# Changing a minibinder against a bacterial four-helix bundle protein

The target is a bacterial four-helix bundle protein.

Target sequence: MPKENILLDKSLQFAGRIVKLYKYLITTHKENIISKQIIRSGTSIGANINEGNYGSSRADFIAKMQIAQKETAETEYWIRLLHLSKYINEKEYEGLLKDCLDIKNLLTASLKTAKNINKLQ

Starting binder: MSRLIRKTKLAIKRVAKTDDLDEFIRLFNIEAVLAYYLMKKGVSPGTIDAIIDILLAQVLSGDDDGDDDNEDLELDDSDLDDDFLQ

Structure prediction before any mutation:
Amino acid sequence: MPKENILLDKSLQFAGRIVKLYKYLITTHKENIISKQIIRSGTSIGANINEGNYGSSRADFIAKMQIAQKETAETEYWIRLLHLSKYINEKEYEGLLKDCLDIKNLLTASLKTAKNINKLQ
Amino acid sequence: MSRLIRKTKLAIKRVAKTDDLDEFIRLFNIEAVLAYYLMKKGVSPGTIDAIIDILLAQVLSGDDDGDDDNEDLELDDSDLDDDFLQ
């Protein structure tokens, strides 16, 4: 089966993992502040990637991917903060961070070419 | 691996010829697939960026690989190894 949108697939899987993290934080640790931040930012990554596919121009598409890039960076910050604050253990931290950084790296690589080609127009 | 690189170059070539949004999105997605494949092989993000820059430069400089304009850009299992498909 061809996978024409790996970023959407990876970001949706990541969003599902963030939902599970959110539930864990509010039920086990009664943590209701950082959890609200990470659920918003972590699920917004895929939402913006998906929205980019429905844009009307190359510039619209690039803008949505750049928003996704910003949301990925914010989510990384919250993951590191949760680990620093002892809300997640080392294994949870490493898995979440890896998934987040994979998305960050894919967005960065693909955006570089997209911006260069769009500039040539 | 070689087929994925060739398809990436073809996608760049098509986007350079037109302002079609669908081809632009297709290129973005194929490059994401290439980047992910390289990451699974242990290639660093910096090296992945360099590889993509080289491919773009090769296409734009006119180092064409011949007449592949009608080739299907959809990826299938033969373009990827077993690690990616898991």

All structures and binding outcomes here are computational predictions, and none has been measured.

## Step 1: D20W/Y36D

The binder's loop residue Asp20 makes a backbone hydrogen bond with target Arg58. Its Tyr36, in helix 2, lies against target Ile6, Lys10 and Leu106 and hydrogen-bonds to the lysine. The pair is predicted to weaken binding, so the starting design remains the reference, the best design so far.

Trp20 only grazes Arg58. Asp36 keeps Ile6 and Leu106 and forms a salt bridge with Lys10, but binder Lys40 now sits near that same positive charge. A salt bridge may be poor compensation for an aromatic ring, though either change could be responsible.

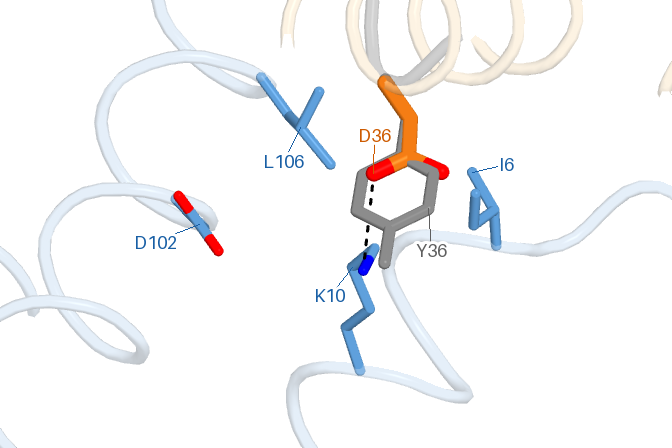
Y36D, with the old side chain in gray, the new one in orange, and target Ile6, Lys10, Asp102 and Leu106 in blue. Throughout, dashed lines are the polar contacts of just the one model drawn; the description keeps to bonds found in a majority of the models.

## Step 2: A32H/L56Q

Ala32, in binder helix 2, touches target Leu7 and makes a backbone hydrogen bond with Ser110. Leu56, in binder helix 3, rests on target Thr113, Asn116 and Ile117. These changes are predicted to be damaging and are dropped.

His32 adds target Leu106 and hydrogen-bonds to Ser110, while Gln56 bonds to Asn116 but leaves Ile117. Binder Phe28 also loses Leu7 and Ser110. The histidine may crowd its neighbor, or the lost Ile117 packing may matter more.

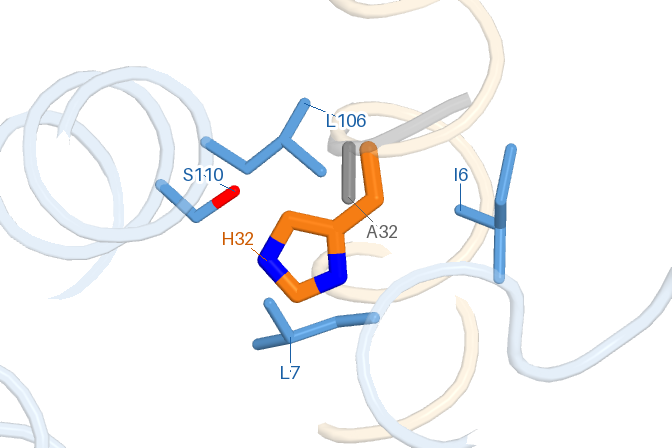
A32H beside target Ile6, Leu7, Leu106 and Ser110.

## Step 3: E31L

Glu31, in binder helix 2, touches target Thr113 and hydrogen-bonds to it. Leucine here is predicted to strengthen binding, and E31L enters the reference.

Leu31 gives up the hydrogen bond but covers both target Ser110 and Thr113. Among the nearby shifts, binder Phe28 gains target Ala114 and binder Ile52 reaches Thr113. Burying a carboxylate means stripping away its water, so these small, uncharged target residues probably suit a nonpolar partner better.

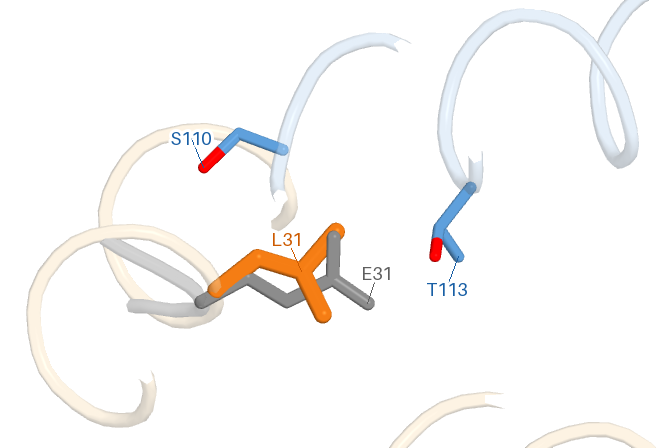
E31L with target Ser110 and Thr113.

## Step 4: L21I

Leu21, early in binder helix 2, lies along target Ser56, Ser57 and Arg58. The change is predicted to be tolerated, without a gain, and the reference keeps leucine.

Ile21 loses Ser56, while binder Ile25 picks up target Asn53, perhaps an even trade. The backbone bond from binder Asp20 to Arg58 also disappears, which suggests that it is dispensable.

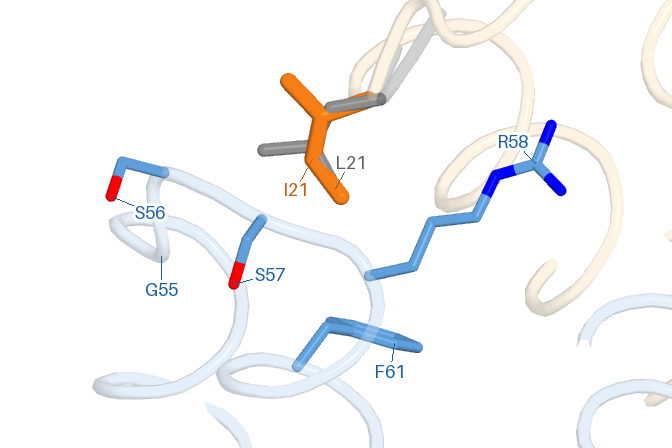
L21I near target Gly55, Ser56, Ser57, Arg58 and Phe61.

## Step 5: D19Y/V33I

The binder's loop residue Asp19 brushes target Arg58, and its helix 2 residue Val33 contacts target Ile6. Predicted binding is essentially unchanged, so neither change is kept.

Tyr19 only skims target Arg58 and Gln121, and Ile33 keeps Ile6 while adding target Glu4. Binder Lys40 comes near the like-charged target Lys98. The added contacts seem too peripheral to matter.

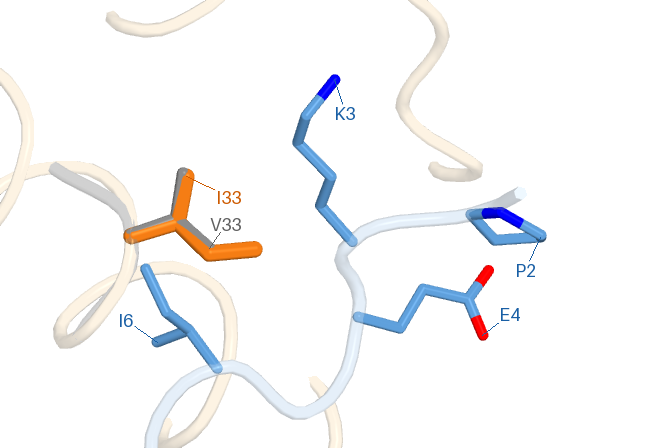
V33I with target Pro2, Lys3, Glu4 and Ile6.

## Step 6: I12K/D19Y

Ile12, in binder helix 1, sits against target Ile117, while binder Asp19 has its glancing contact with target Arg58. Together the changes are predicted to weaken binding sharply, and the reference stands.

Lys12 finds no lasting partner. Tyr19 now leans on Arg58, and binder Leu31 loses target Ser110. Since D19Y is tolerated in step 5, the likelier cause is trading a hydrophobic contact for a charge at position 12, although I12K is not tested alone.

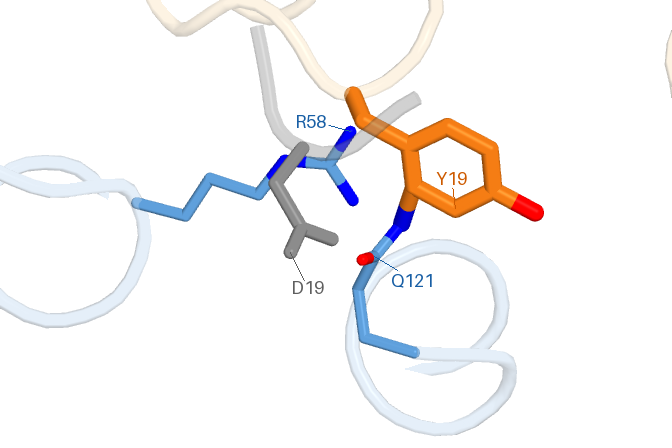
D19Y beside target Arg58 and Gln121.

## Step 7: P45V/L75F

Pro45, in binder helix 3, hardly reaches target Asn105, and Leu75, in the binder's tail, has no stable target contact. The pair is predicted to be neutral and is not carried forward.

Val45 settles against Asn105, while Phe75 stays unengaged. A larger hydrophobic group presumably offers little without a surface to cover.

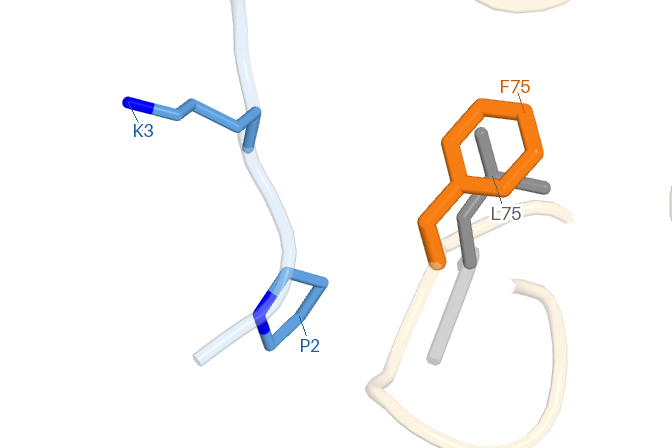
L75F with target Pro2 and Lys3.

## Step 8: N29H/Y36I

In binder helix 2, Asn29 hydrogen-bonds to the backbone of target Glu4, and Tyr36 covers target Ile6, Lys10 and Leu106 while bonding to Lys10. This combination is predicted to be very damaging, and it is discarded.

His29 keeps the Glu4 bond and adds target Asn5 and Ile6. Ile36 touches the same residues as the tyrosine but cannot bond to Lys10, and binder Ala32 loses target Leu7. Taken with step 1, this suggests that the site prefers tyrosine's long, flat side chain, though a second change clouds both comparisons.

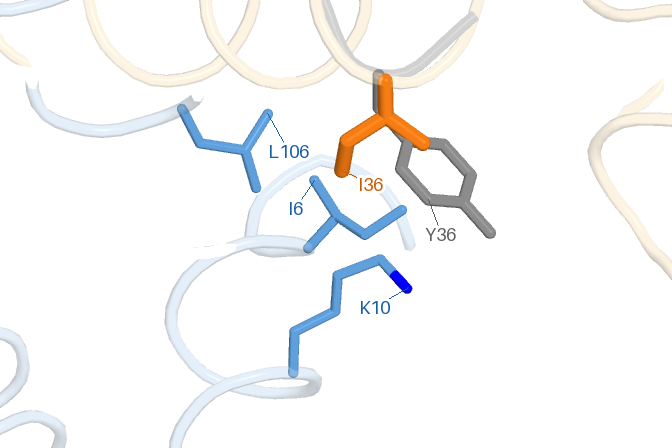
Y36I among target Ile6, Lys10 and Leu106.

## Step 9: A32V/L56E

In the current reference, binder Ala32 touches target Leu7 and makes a backbone bond with Ser110, while binder Leu56 contacts target Ile117. The changes are predicted to be advantageous, and both join E31L in the reference.

Val32 keeps alanine's contacts and adds target Ile6. Glu56 lies along target Thr113 and Ile117, and binder Leu27 and Leu60 also reach Ile117. Compared with step 2, valine may fill a space too tight for histidine, and glutamate retains the Ile117 contact that glutamine loses. The benefit cannot be assigned to either one.

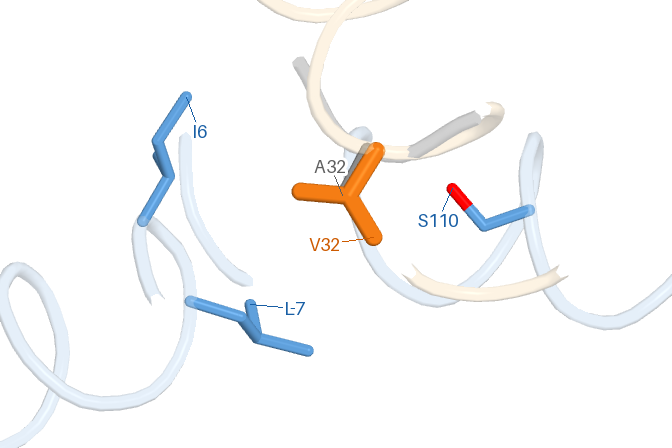
A32V with target Ile6, Leu7 and Ser110.

## Step 10: F24E

Phe24, in binder helix 2, nestles among target Arg58, Phe61, Ile62, Ala114 and Asn118. Glutamate is predicted to weaken binding, so phenylalanine stays.

Glu24 forms a salt bridge with Arg58 and still touches Phe61, but loses the rest of the pocket. Binder Ile12 also leaves target Ile117, and binder Thr18 loses its backbone bonds to the target. Despite the arginine, this pocket appears to need hydrophobic bulk more than an opposite charge.

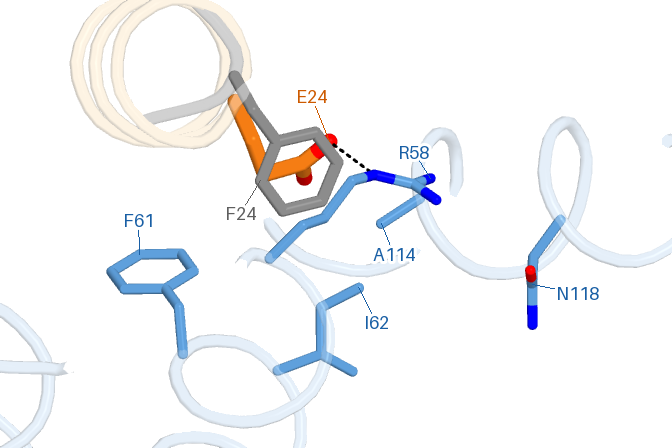
F24E among target Arg58, Phe61, Ile62, Ala114 and Asn118.

## Step 11: F24Q/F28H

Binder Phe24 occupies that same pocket, and Phe28, a helical turn away, contacts target Leu7, Phe61, Met65, Ser110 and Leu111. Replacing both is predicted to weaken binding greatly, and the reference is unchanged.

Gln24 holds only target Arg58, to which it hydrogen-bonds. His28 bonds to Ser110 and touches target Phe61, Thr113 and Ala114, but loses Leu7, Met65 and Leu111. The new hydrogen bonds probably cannot repay so much lost nonpolar packing, though each position's share is unknown.

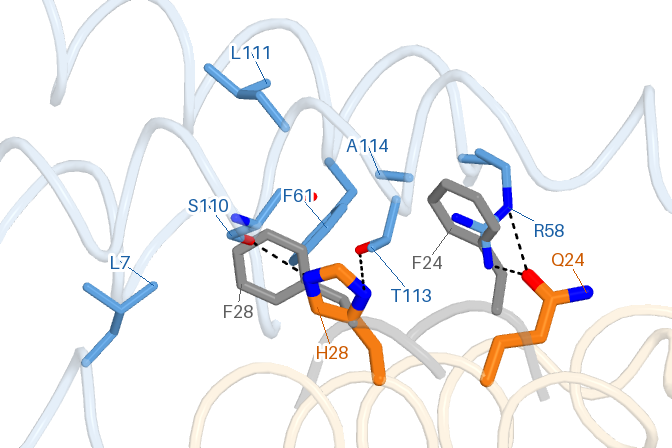
F24Q/F28H with target Leu7, Arg58, Phe61, Ser110, Leu111, Thr113 and Ala114.

## Step 12: L80F

Leu80, in the binder's tail, has no persistent contact with the target. Phenylalanine is predicted to make no real difference and is not adopted.

Phe80 reaches target Pro2, while binder Phe84 lets go of target Ile6. The tail may simply be exchanging one minor contact for another.

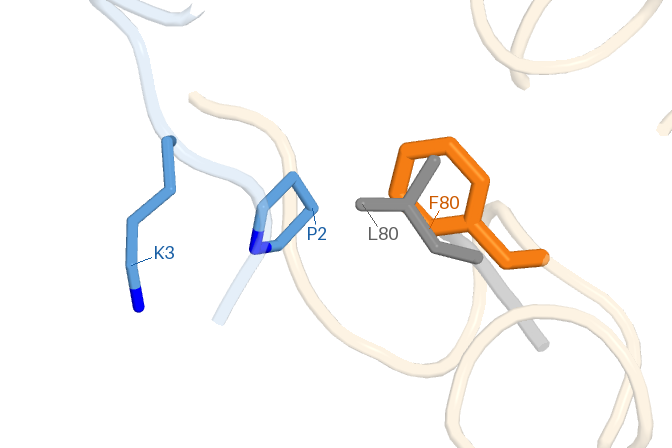
L80F near target Pro2 and Lys3.

## Step 13: F84Y

Farther along the binder's tail, Phe84 rests on target Ile6. The added hydroxyl is predicted to be tolerated, with no advantage, so the reference keeps Phe84.

Tyr84 retains Ile6 and also touches target Lys3. Either ring seems able to do the same job.

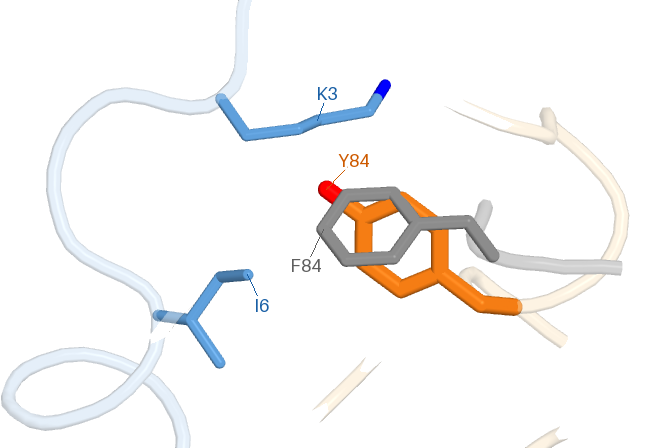
F84Y beside target Lys3 and Ile6.

## Step 14: D53Y

Asp53, in binder helix 3, forms a salt bridge with target Lys112. Predicted binding stays about level, and the change is not kept.

Tyr53 makes no consistent target contact, so the bridge is lost at little apparent cost. This would fit an exposed ion pair, for which water competes strongly.

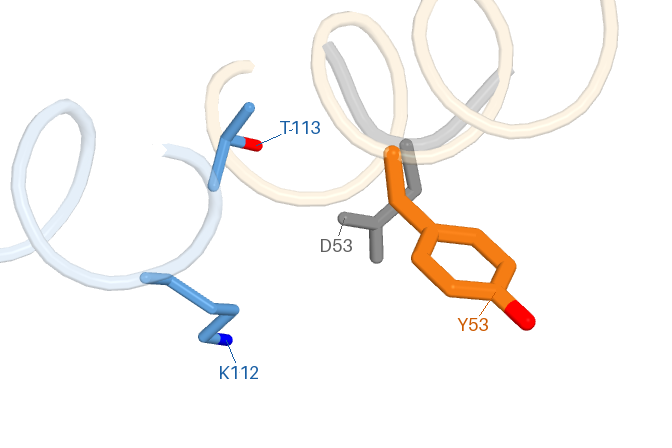
D53Y with target Lys112 and Thr113.

## Step 15: R26E/D49E

Arg26, in binder helix 2, has no regular partner on the target, and Asp49, in helix 3, just brushes target Ala109. The pair is predicted to strengthen binding, and both changes enter the reference.

Glu49, longer by a methylene, now lies against Ala109, while Glu26 remains out of contact. The extra reach or the more negative overall charge might help, but the contacts alone do not clearly explain the gain.

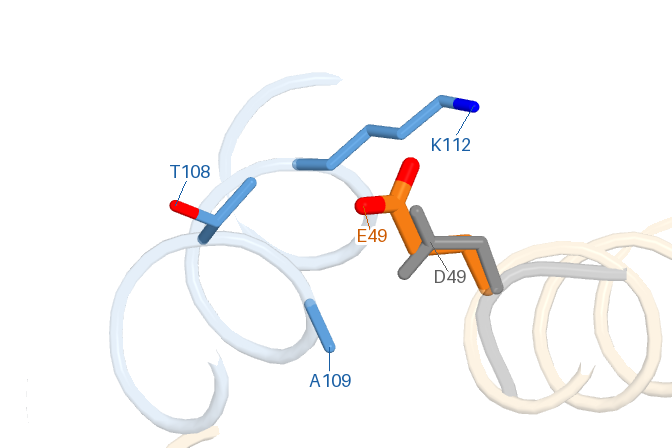
D49E near target Thr108, Ala109 and Lys112.

## Step 16: D77E

Asp77 sits in the binder's acidic tail without a settled target contact. Lengthening it is predicted to be neutral, and the reference stays as it is.

Glu77 finds no partner either, so the same charge in an unengaged position probably changes little.

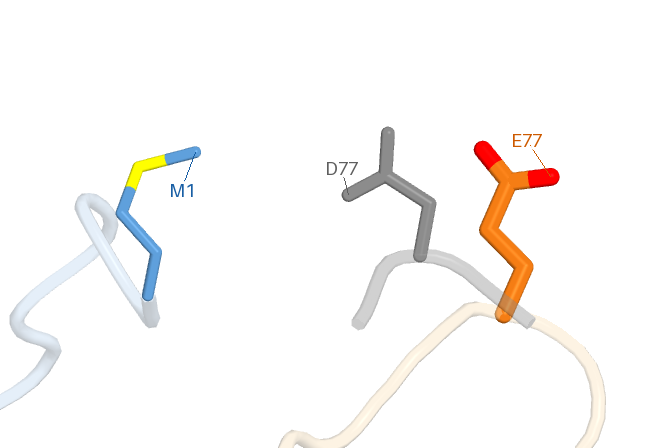
D77E with target Met1.

## The resulting design

The best design carries R26E/E31L/A32V/D49E/L56E. It is predicted to bind far better than the starting binder, and its interface is modelled with confidence.

Final binder: MSRLIRKTKLAIKRVAKTDDLDEFIELFNILVVLAYYLMKKGVSPGTIEAIIDILEAQVLSGDDDGDDDNEDLELDDSDLDDDFLQ

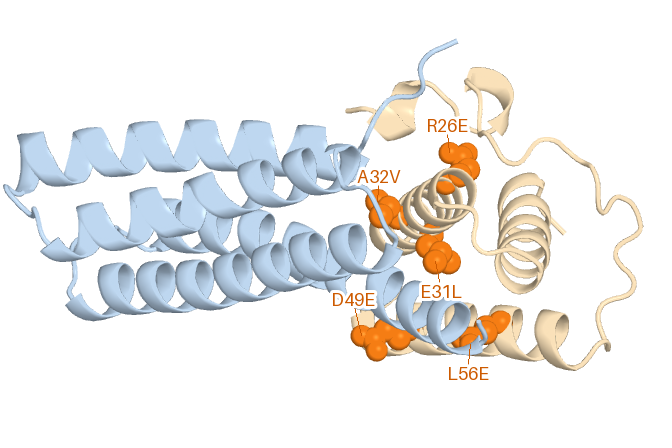
The final complex, with the target in pale blue, the binder in pale orange, and side chains that differ from the start as orange spheres.

## What this target wants from a binder

The predictions favor a largely hydrophobic face on binder helix 2. At its center are the aromatic rings of Phe24, against target Arg58, Phe61, Ile62 and Ala114, and Phe28, against target Leu7, Phe61, Met65 and Leu111. Leucine is preferred to glutamate at binder position 31, over target Ser110 and Thr113. Paired changes also point to a compact nonpolar residue such as valine at 32, and to tyrosine at 36, over target Ile6, Lys10 and Leu106. That tyrosine no longer hydrogen-bonds to Lys10 in the final model, so its shape may be what counts.

Beside this core, the predictions favor surrounding target Ile117 with binder Ile12, Val15, Leu27, Leu60 and Glu56. Glutamate fits at binder positions 49 and 56, although neither is tested alone.

They disfavor polar or charged replacements for the core rings, even when these add a hydrogen bond or salt bridge, and probably also a charge at binder position 12 or a bulky polar ring at 32. The changes tried in the tail, and removal of the binder's Asp53 salt bridge, have little effect on predicted binding.